Designing an antibody Fv against an HPr family phosphocarrier protein

The target, an HPr family phosphocarrier protein from unclassified Oscillospiraceae: MEMKIRLATVQDAAMFVTKMENIAGDADLKLGSRTVDAKSLIGVLQLGVGQETVLDIHSDQEGERMKDVLKAYIV

The starting Fv: VH: EVQLLESGGGLVQPGGSLRLSCAASGFDFSDRPMNWVRQAPGKGLEWVSSIFVLINLKYYADSLKGRFTISRDNSKNTLYLQMNSLRAEDTAVYYCARDRRESYDIWGQGTLVTVSS VL: QSVLTQPPSASGTPGQRVTISCTGTSSDIGGGNFVSWYQQLPGTAPKLLIYGNDYRPSGVPNRFSGSKSGTSASLAISGLRSEDFADYYCGTILDKSPFLVFGGGTRLEIK

Predicted structure:
């Protein structure tokens, strides 16, 4: 499942990562051709805060579960 | 095997200072946000302070008015709480706790701080 | 004074089912944030009982279950046992805060 998100600040990125720890399986954060582990704060910060990015949660069931929790970041 | 062990509590007079330590083992300490939570005698749980993976991300309860400082030493797997200008209302058991999945999944046994004349 | 409201006490007899409520607002539980539950046995540290609204950590019996609806969450304990005598706390994020807020706690007594 893919959704467009924006993490406005370093605090948003840090909290986003702790929320993503609740899913089973993998999730990626993408900016153009760059892909990082959405559960890694260092990885997420390498894309930079403030960018419109694509979150890919590999399980659609987990993606649906996370929509409400992530709604503050969805663009 | 995952353990948190607090120390440094004791009896102190109002206006005094204490430094609490929390020794961590059995996990990658440097990868985890860490927290202090306190519980006054007969009362509920109260969040005190958090420090995230980036050590410049530090947060404090408003009621502390800048009297406490959280820090971590990742080379020693140790979390600290420097408490200054202590008041009677700071009397509590102080717990350290690990944050995982937006919950505090591992707690220490606590260390008692008593602030009394 | 807690943002999250819990009844101060609850009681049951062995084998019964009880629920403990945690009522928040649109800024915490109603804002989509995860709810966690903590058990504190007399004289001991809190222990994580439920994370992510309804997941049990390894080692927590399946007679403990969590749920969340609207601005409220519930902890259900089925098949009550004498060892379930404890204080129970809910926790969640308030809005975008980088920390948990806790409910006032519920003392569960087994008669």
């Amino acid at each position: 499942m893919e959704m467009k998100i924006r993490l406005a600040t370093v605090q948003d990125a840090a909290m986003f990562v702790t929320k993503m720890e609740n899913i089973a399986g993998d999730a990626d954060l993408k900016l153009g051709s760059r892909t990082v582990d959405a559960k890694s704060l260092i990885g997420v910060l390498q894309l930079g805060v403030g960018q419109e990015t694509v979150l890919d949660i590999h399980s659609d069931q987990e993606g649906e579960r996370m929509k409400d929790v992530l709604k503050a970041y969805i663009v | 095997e995952v353990q948190l062990l607090e120390s440094g509590g004791g009896l102190v007079q109002p206006g005094g200072s204490l430094r609490l330590s929390c020794a961590a083992s059995g996990f990658d300490f440097s990868d985890r946000p860490m927290n202090w939570v306190r519980q006054a005698p007969g009362k509920g749980l109260e969040w005190v302070s958090s420090i995230f993976v980036l050590i410049n991300l530090k947060y404090y309860a408003d009621s502390l008015k800048g009297r406490f400082t959280i820090s971590r030493d990742n080379s020693k797997n140790t979390l600290y709480l420097q408490m200054n200008s202590l008041r009677a209302e700071d009397t509590a058991v102080y717990y350290c706790a690990r944050d995982r999945r937006e919950s505090y999944d591992i707690w220490g046994q606590g260390t008692l701080v008593t602030v009394s004349s | 004074q807690s943002v999250l409201t819990q009844p101060p006490s609850a009681s049951g007899t062995p084998g019964q089912r009880v629920t403990i409520s945690c009522t928040g607002t649109s800024s915490d539980i109603g804002g989509g944030n995860f709810v966690s539950w903590y058990q504190q046995l007399p004289g001991t540290a809190p222990k994580l009982l439920i994370y992510g609204n309804d997941y049990r950590p390894s080692g927590v019996p399946n007679r403990f279950s969590g749920s969340k609806s609207g601005t409220s969450a519930s902890l259900a304990i089925s098949g009550l046992r004498s060892e379930d005598f404890a204080d129970y706390y809910c926790g969640t994020i308030l809005d975008k805060s980088p920390f948990l807020v806790f409910g006032g706690g519920t003392r569960l007594e087994i008669k």

The site is mostly helical. VH meets the target from V10 to N22 and at L41, while VL reaches Q11, K19, N22, R65, M66 and V69. All structures and outcomes here are computed, and none has been checked by experiment.

Binder residues carry VH or VL, target residues have no prefix, and numbering is sequential along each chain. Each mutant is made from the parent, the best design so far.

1. What does VH R100G/E102D with VL Y51F/Y55N do? It is predicted to bind far worse. In the parent, VH E102 in CDR-H3 forms a salt bridge with K19, and VL Y55 in CDR-L2 lies against R65. Shorter side chains may not reach these partners, but the mutant has no reliable pose to confirm this.

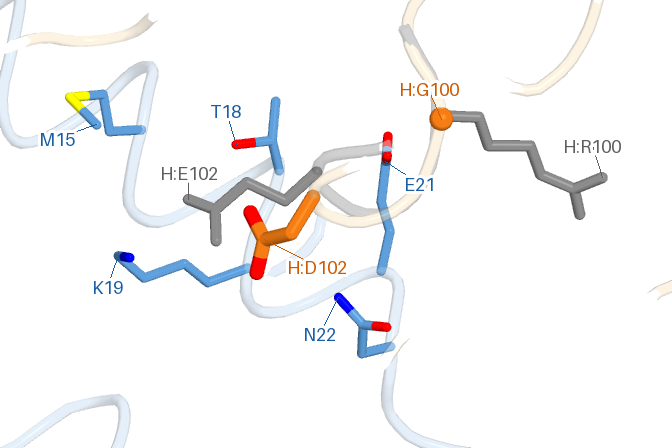
VH R100G/E102D is laid onto the parent's pose near K19 and E21, with old side chains gray, new ones orange and target residues blue. Each close-up shows one of several predicted models, with close polar atoms joined by dashes; the text counts only contacts that most of the models share.

2. How does VH R100K with VL F34N/G52D/Y55W fare? It scores far below the parent. Asparagine replaces the CDR-L1 ring of VL F34, which rests on N22, R65, M66 and V69, and VL G52 gains a side chain where its backbone hydrogen-bonds to R65. With the new placement uncertain, the cause stays open.

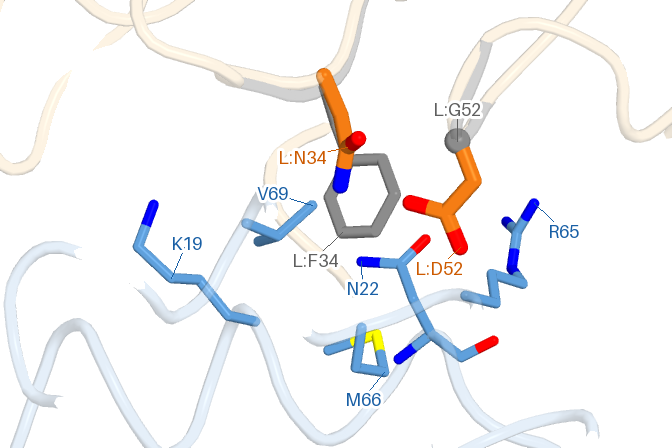
VL F34N/G52D is laid onto the parent's pose beside N22, R65, M66 and V69.

3. What follows from VH R32Y/R101K with VL F34Y/Y55K? The set is predicted to weaken binding greatly, and no dependable pose emerges. Tyrosine cannot keep the salt bridge from VH R32 in CDR-H1 to E21, and VL K55 would put a positive charge beside R65. Either could contribute.

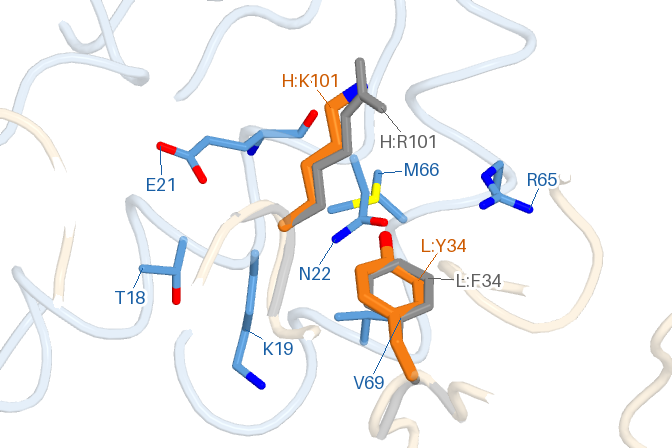
VH R101K and VL F34Y are laid onto the parent's pose near E21, N22 and M66.

4. Does VH R100L with VL G32H help or hurt? The pair is predicted to be strongly deleterious. In the parent, VH R100 only grazes E21, and VL G32 brushes D68, V69 and K71. These faint contacts do not explain the result, and the mutant cannot be placed reliably.

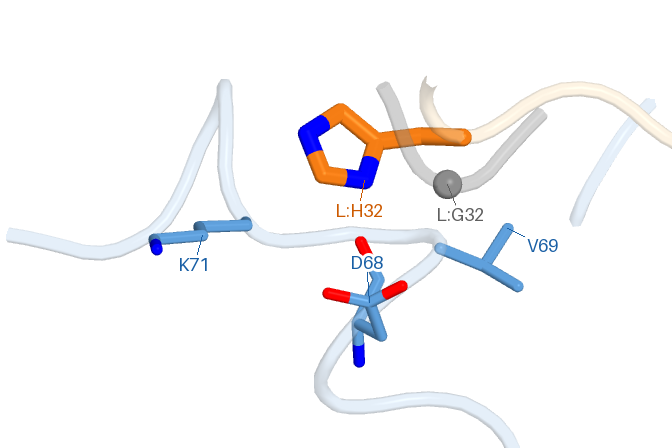
VL G32H is shown with D68, V69 and K71.

5. Where does VH R100F with VL G31A/D54N/K96N stand? It scores far below the parent and has no settled pose. VL K96 in CDR-L3 hydrogen-bonds to Q11 through its backbone, while the other replaced residues scarcely meet the target, so the contacts offer no clear cause.

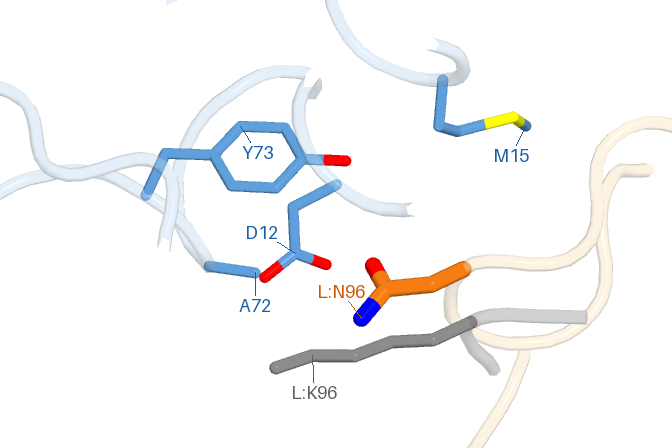
VL K96N is shown with D12, M15, A72 and Y73.

6. What is the effect of VL G31F/F34G/Y51K/K96R? This mutant is predicted to bind much worse. It removes the VL F34 ring and puts a charge at framework position VL 51, near N22. Altered packing is plausible, though the new geometry is too uncertain to tell.

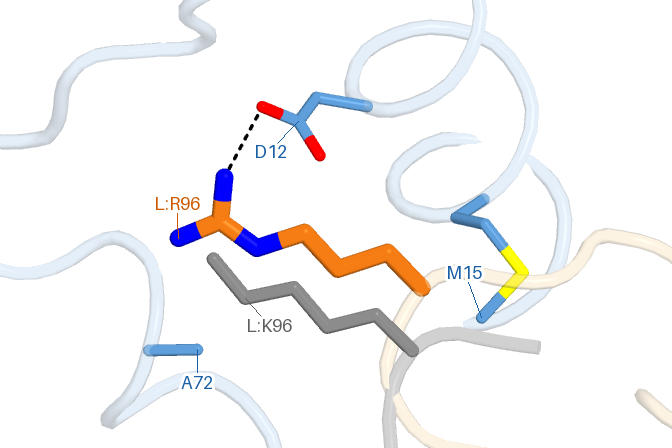
VL K96R is shown with D12, M15 and A72.

7. How does VH S30I/D31E/P33L in CDR-H1 compare? It is predicted to bind better and becomes the parent. VH D31 has no steady contact, whereas VH E31 hydrogen-bonds to S40 and the L41 backbone and rests against I42. Glutamate's extra methylene probably supplies the reach, although VH I30 and VH L33 could help indirectly. Elsewhere, VH E102 gains a hydrogen bond to T18, VL loses hydrogen bonds to K19 and R65, and VH D99 approaches the like-charged E21.

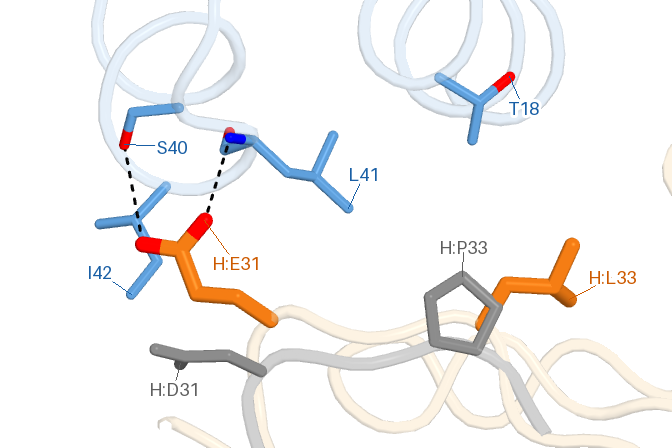
VH D31E/P33L is shown with T18, S40, L41 and I42.

8. What happens with VH L54F/L57R/R100K and VL F34S? They are predicted to weaken binding sharply. In the parent's CDR-H2, VH L54 sits on hydrophobic L41 and I42, and VH L57 on Q11. Bulkier replacements may fit poorly, but there is no trustworthy pose to inspect.

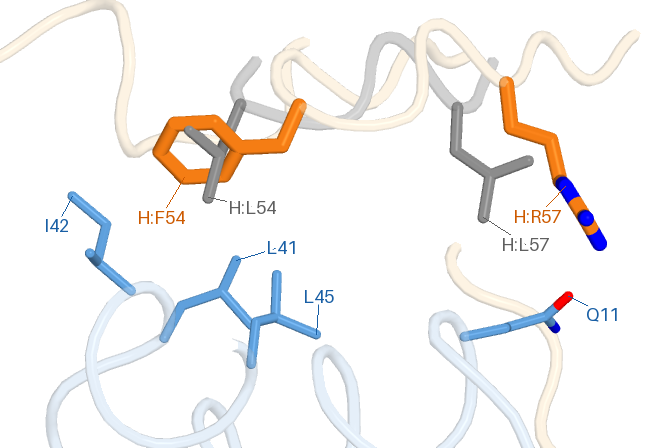
VH L54F/L57R is shown with Q11, L41, I42 and L45.

9. What comes of VH Y59F/R100F/R101N with VL F34R? The combination is predicted to be highly deleterious, and its placement is unresolved. It removes the hydroxyl of VH Y59, a hydrogen-bond partner of Q11, and brings a charge toward nonpolar M66 and V69. Both are possible costs.

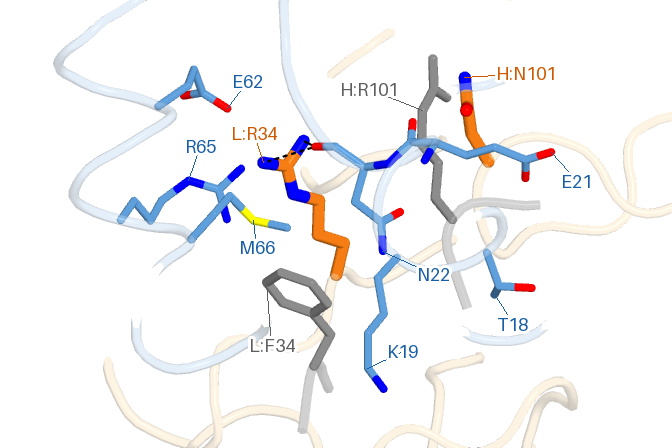
VH R101N and VL F34R are shown with E21, N22, R65 and M66.

10. How does VH F52M with VL F34I perform? It scores far below the parent. In CDR-H2, VH M52 keeps A14 but trades T18 for M15, while VL I34 keeps N22 and loses M66 and V69. VH R101 also loses hydrogen bonds to E21 and N22. These hydrophobic replacements apparently fit differently from the rings, though their effects cannot be separated.

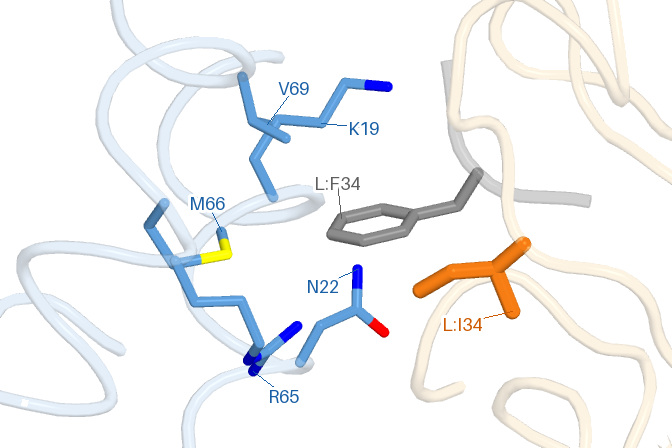
VL F34I is shown with N22, M66 and V69.

11. What does VH L54I with VL K96Q/P98L change? The mutant is predicted to bind far worse. Yet VH I54 still meets L41 and I42, and VL L98 lies on M15 as the proline does. VH E102 loses its hydrogen bond to T18, but the contacts hardly explain so large a drop.

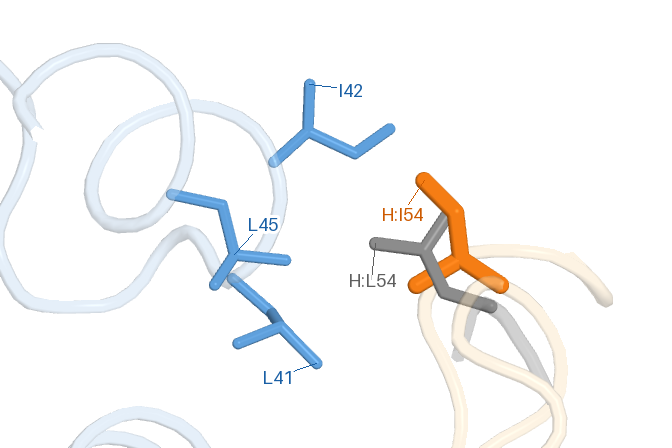
VH L54I is shown with L41, I42 and L45.

12. What results from VH L54E with VL F34Y/I93V? It is predicted to weaken binding greatly. VH E54 leaves L41 and I42, and VH E31 loses its hold on the same residues, suggesting that a carboxylate at VH 54 suits this hydrophobic patch poorly. VL Y34 trades M66 for K19. New contacts from VL V93 to M15 and VL K96 to D12 do not compensate.

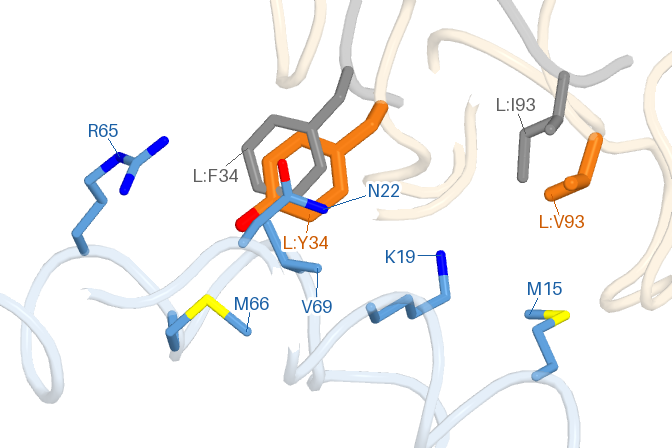
VL F34Y/I93V is shown with M15, K19, N22 and V69.

13. How does VH R32S/L57M/R101Y fare? It scores far below the parent. VH M57 still rests on Q11, and VH Y101 retains most of the arginine's contacts with E21 and N22. VH S32 loses the salt bridge to E21, a likely cost, although it is not tested alone.

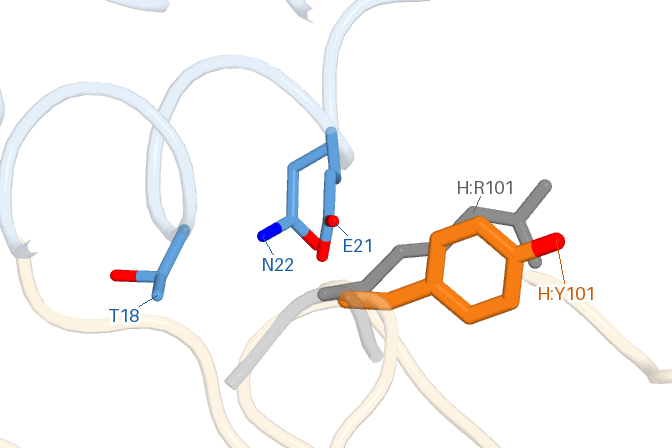
VH R101Y is shown with T18, E21 and N22.

14. Does VL G32H/N33S in CDR-L1 help or hurt? It is predicted to be beneficial and is carried forward. Where glycine only skims V69, VL H32 lies against D68 and V69, plausibly filling unused space. VL S33 has no steady contact, and a hydrogen bond to N22 passes from VH R101 to VH E102. Mutant 4 also carries VL G32H, so the accompanying residues seem to matter.

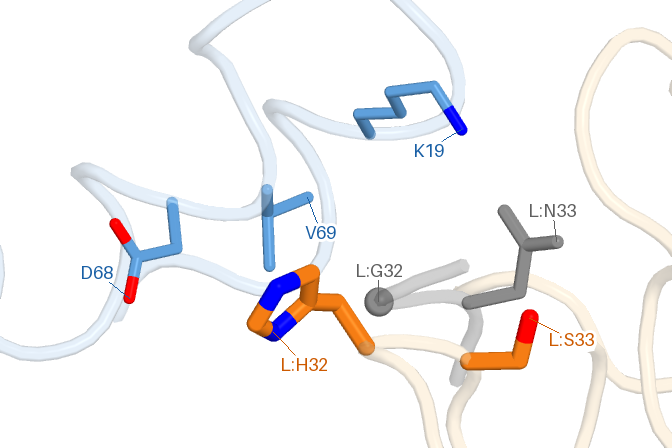
VL G32H/N33S is shown with K19, D68 and V69.

15. Where does VH L57H/R100L with VL H32G/F34T stand? It is predicted to be roughly neutral, and the parent stays. VH H57 keeps Q11 and VH L100 only grazes E21, while both VL positions lose their contacts. The contacts do not explain this tolerance, but it argues against VL F34 being indispensable.

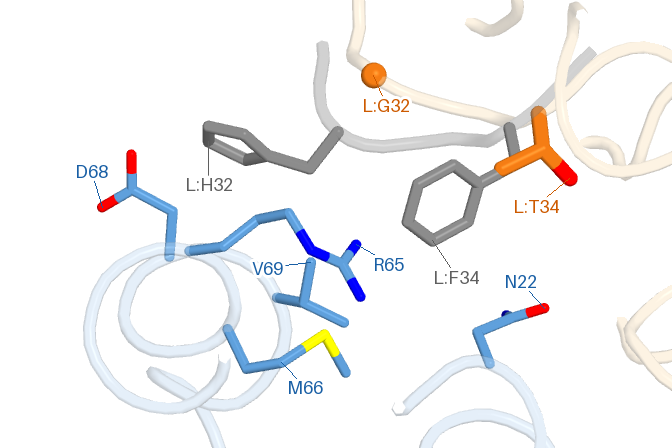
VL H32G/F34T is shown with N22, M66, D68 and V69.

16. What is the effect of VH K58T/R100L/R101G with VL F99Y? The set is predicted to strengthen binding and is kept. In CDR-H3, VH L100 settles against E21 and N22, where arginine only grazes E21. VH G101 gives up E21 for a backbone-to-backbone hydrogen bond with T18. Glycine may let the loop seat the leucine, which makes little contact in mutant 15. VH T58 and VL Y99 have no steady contact, and VL H32 gains a hydrogen bond to D68. No single substitution can take the credit.

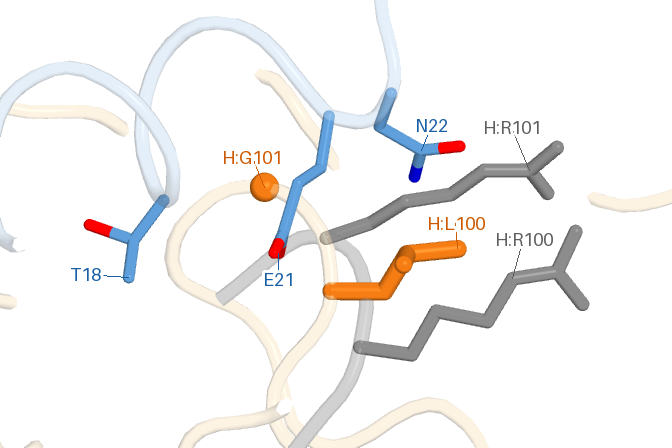
VH R100L/R101G is shown with T18, E21 and N22.

The best design is mutant 16, which is predicted to bind far better than the start. It carries VH S30I/D31E/P33L/K58T/R100L/R101G and VL G32H/N33S/F99Y.

Its sequence: VH: EVQLLESGGGLVQPGGSLRLSCAASGFDFIERLMNWVRQAPGKGLEWVSSIFVLINLTYYADSLKGRFTISRDNSKNTLYLQMNSLRAEDTAVYYCARDLGESYDIWGQGTLVTVSS VL: QSVLTQPPSASGTPGQRVTISCTGTSSDIGGHSFVSWYQQLPGTAPKLLIYGNDYRPSGVPNRFSGSKSGTSASLAISGLRSEDFADYYCGTILDKSPYLVFGGGTRLEIK

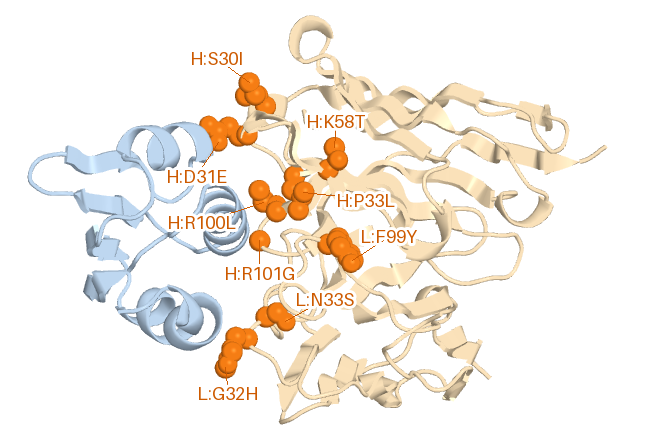
The final complex has the target in pale blue, the binder in pale orange and side chains that differ from the start as orange spheres.

The predictions favor complementary charges at the center of the site, with VH R32 facing E21 and VH E102 facing K19. Nearby, they favor leucine at VH 100 paired with glycine at VH 101, and nonpolar VH L33 and aromatic VH F52 against T18. The patch from S40 to I42 suits a long hydrogen-bond acceptor at VH 31 and leucine at VH 54, while Q11 takes packing from VH L57 and a hydrogen bond from VH Y59.

On VL, the favored design sets VL H32 against D68 and V69, acidic VL D54 against R65, and VL Y55 against E62 and R65. VL F34 covers M66 and V69, though one mutant does without it. The predictions argue against removing the charge at VH 32, adding one at VH 54, or replacing VH F52 or VL Y55. These cautions are inferences from combined substitutions, and even conservative changes need checking in the parent that will carry them.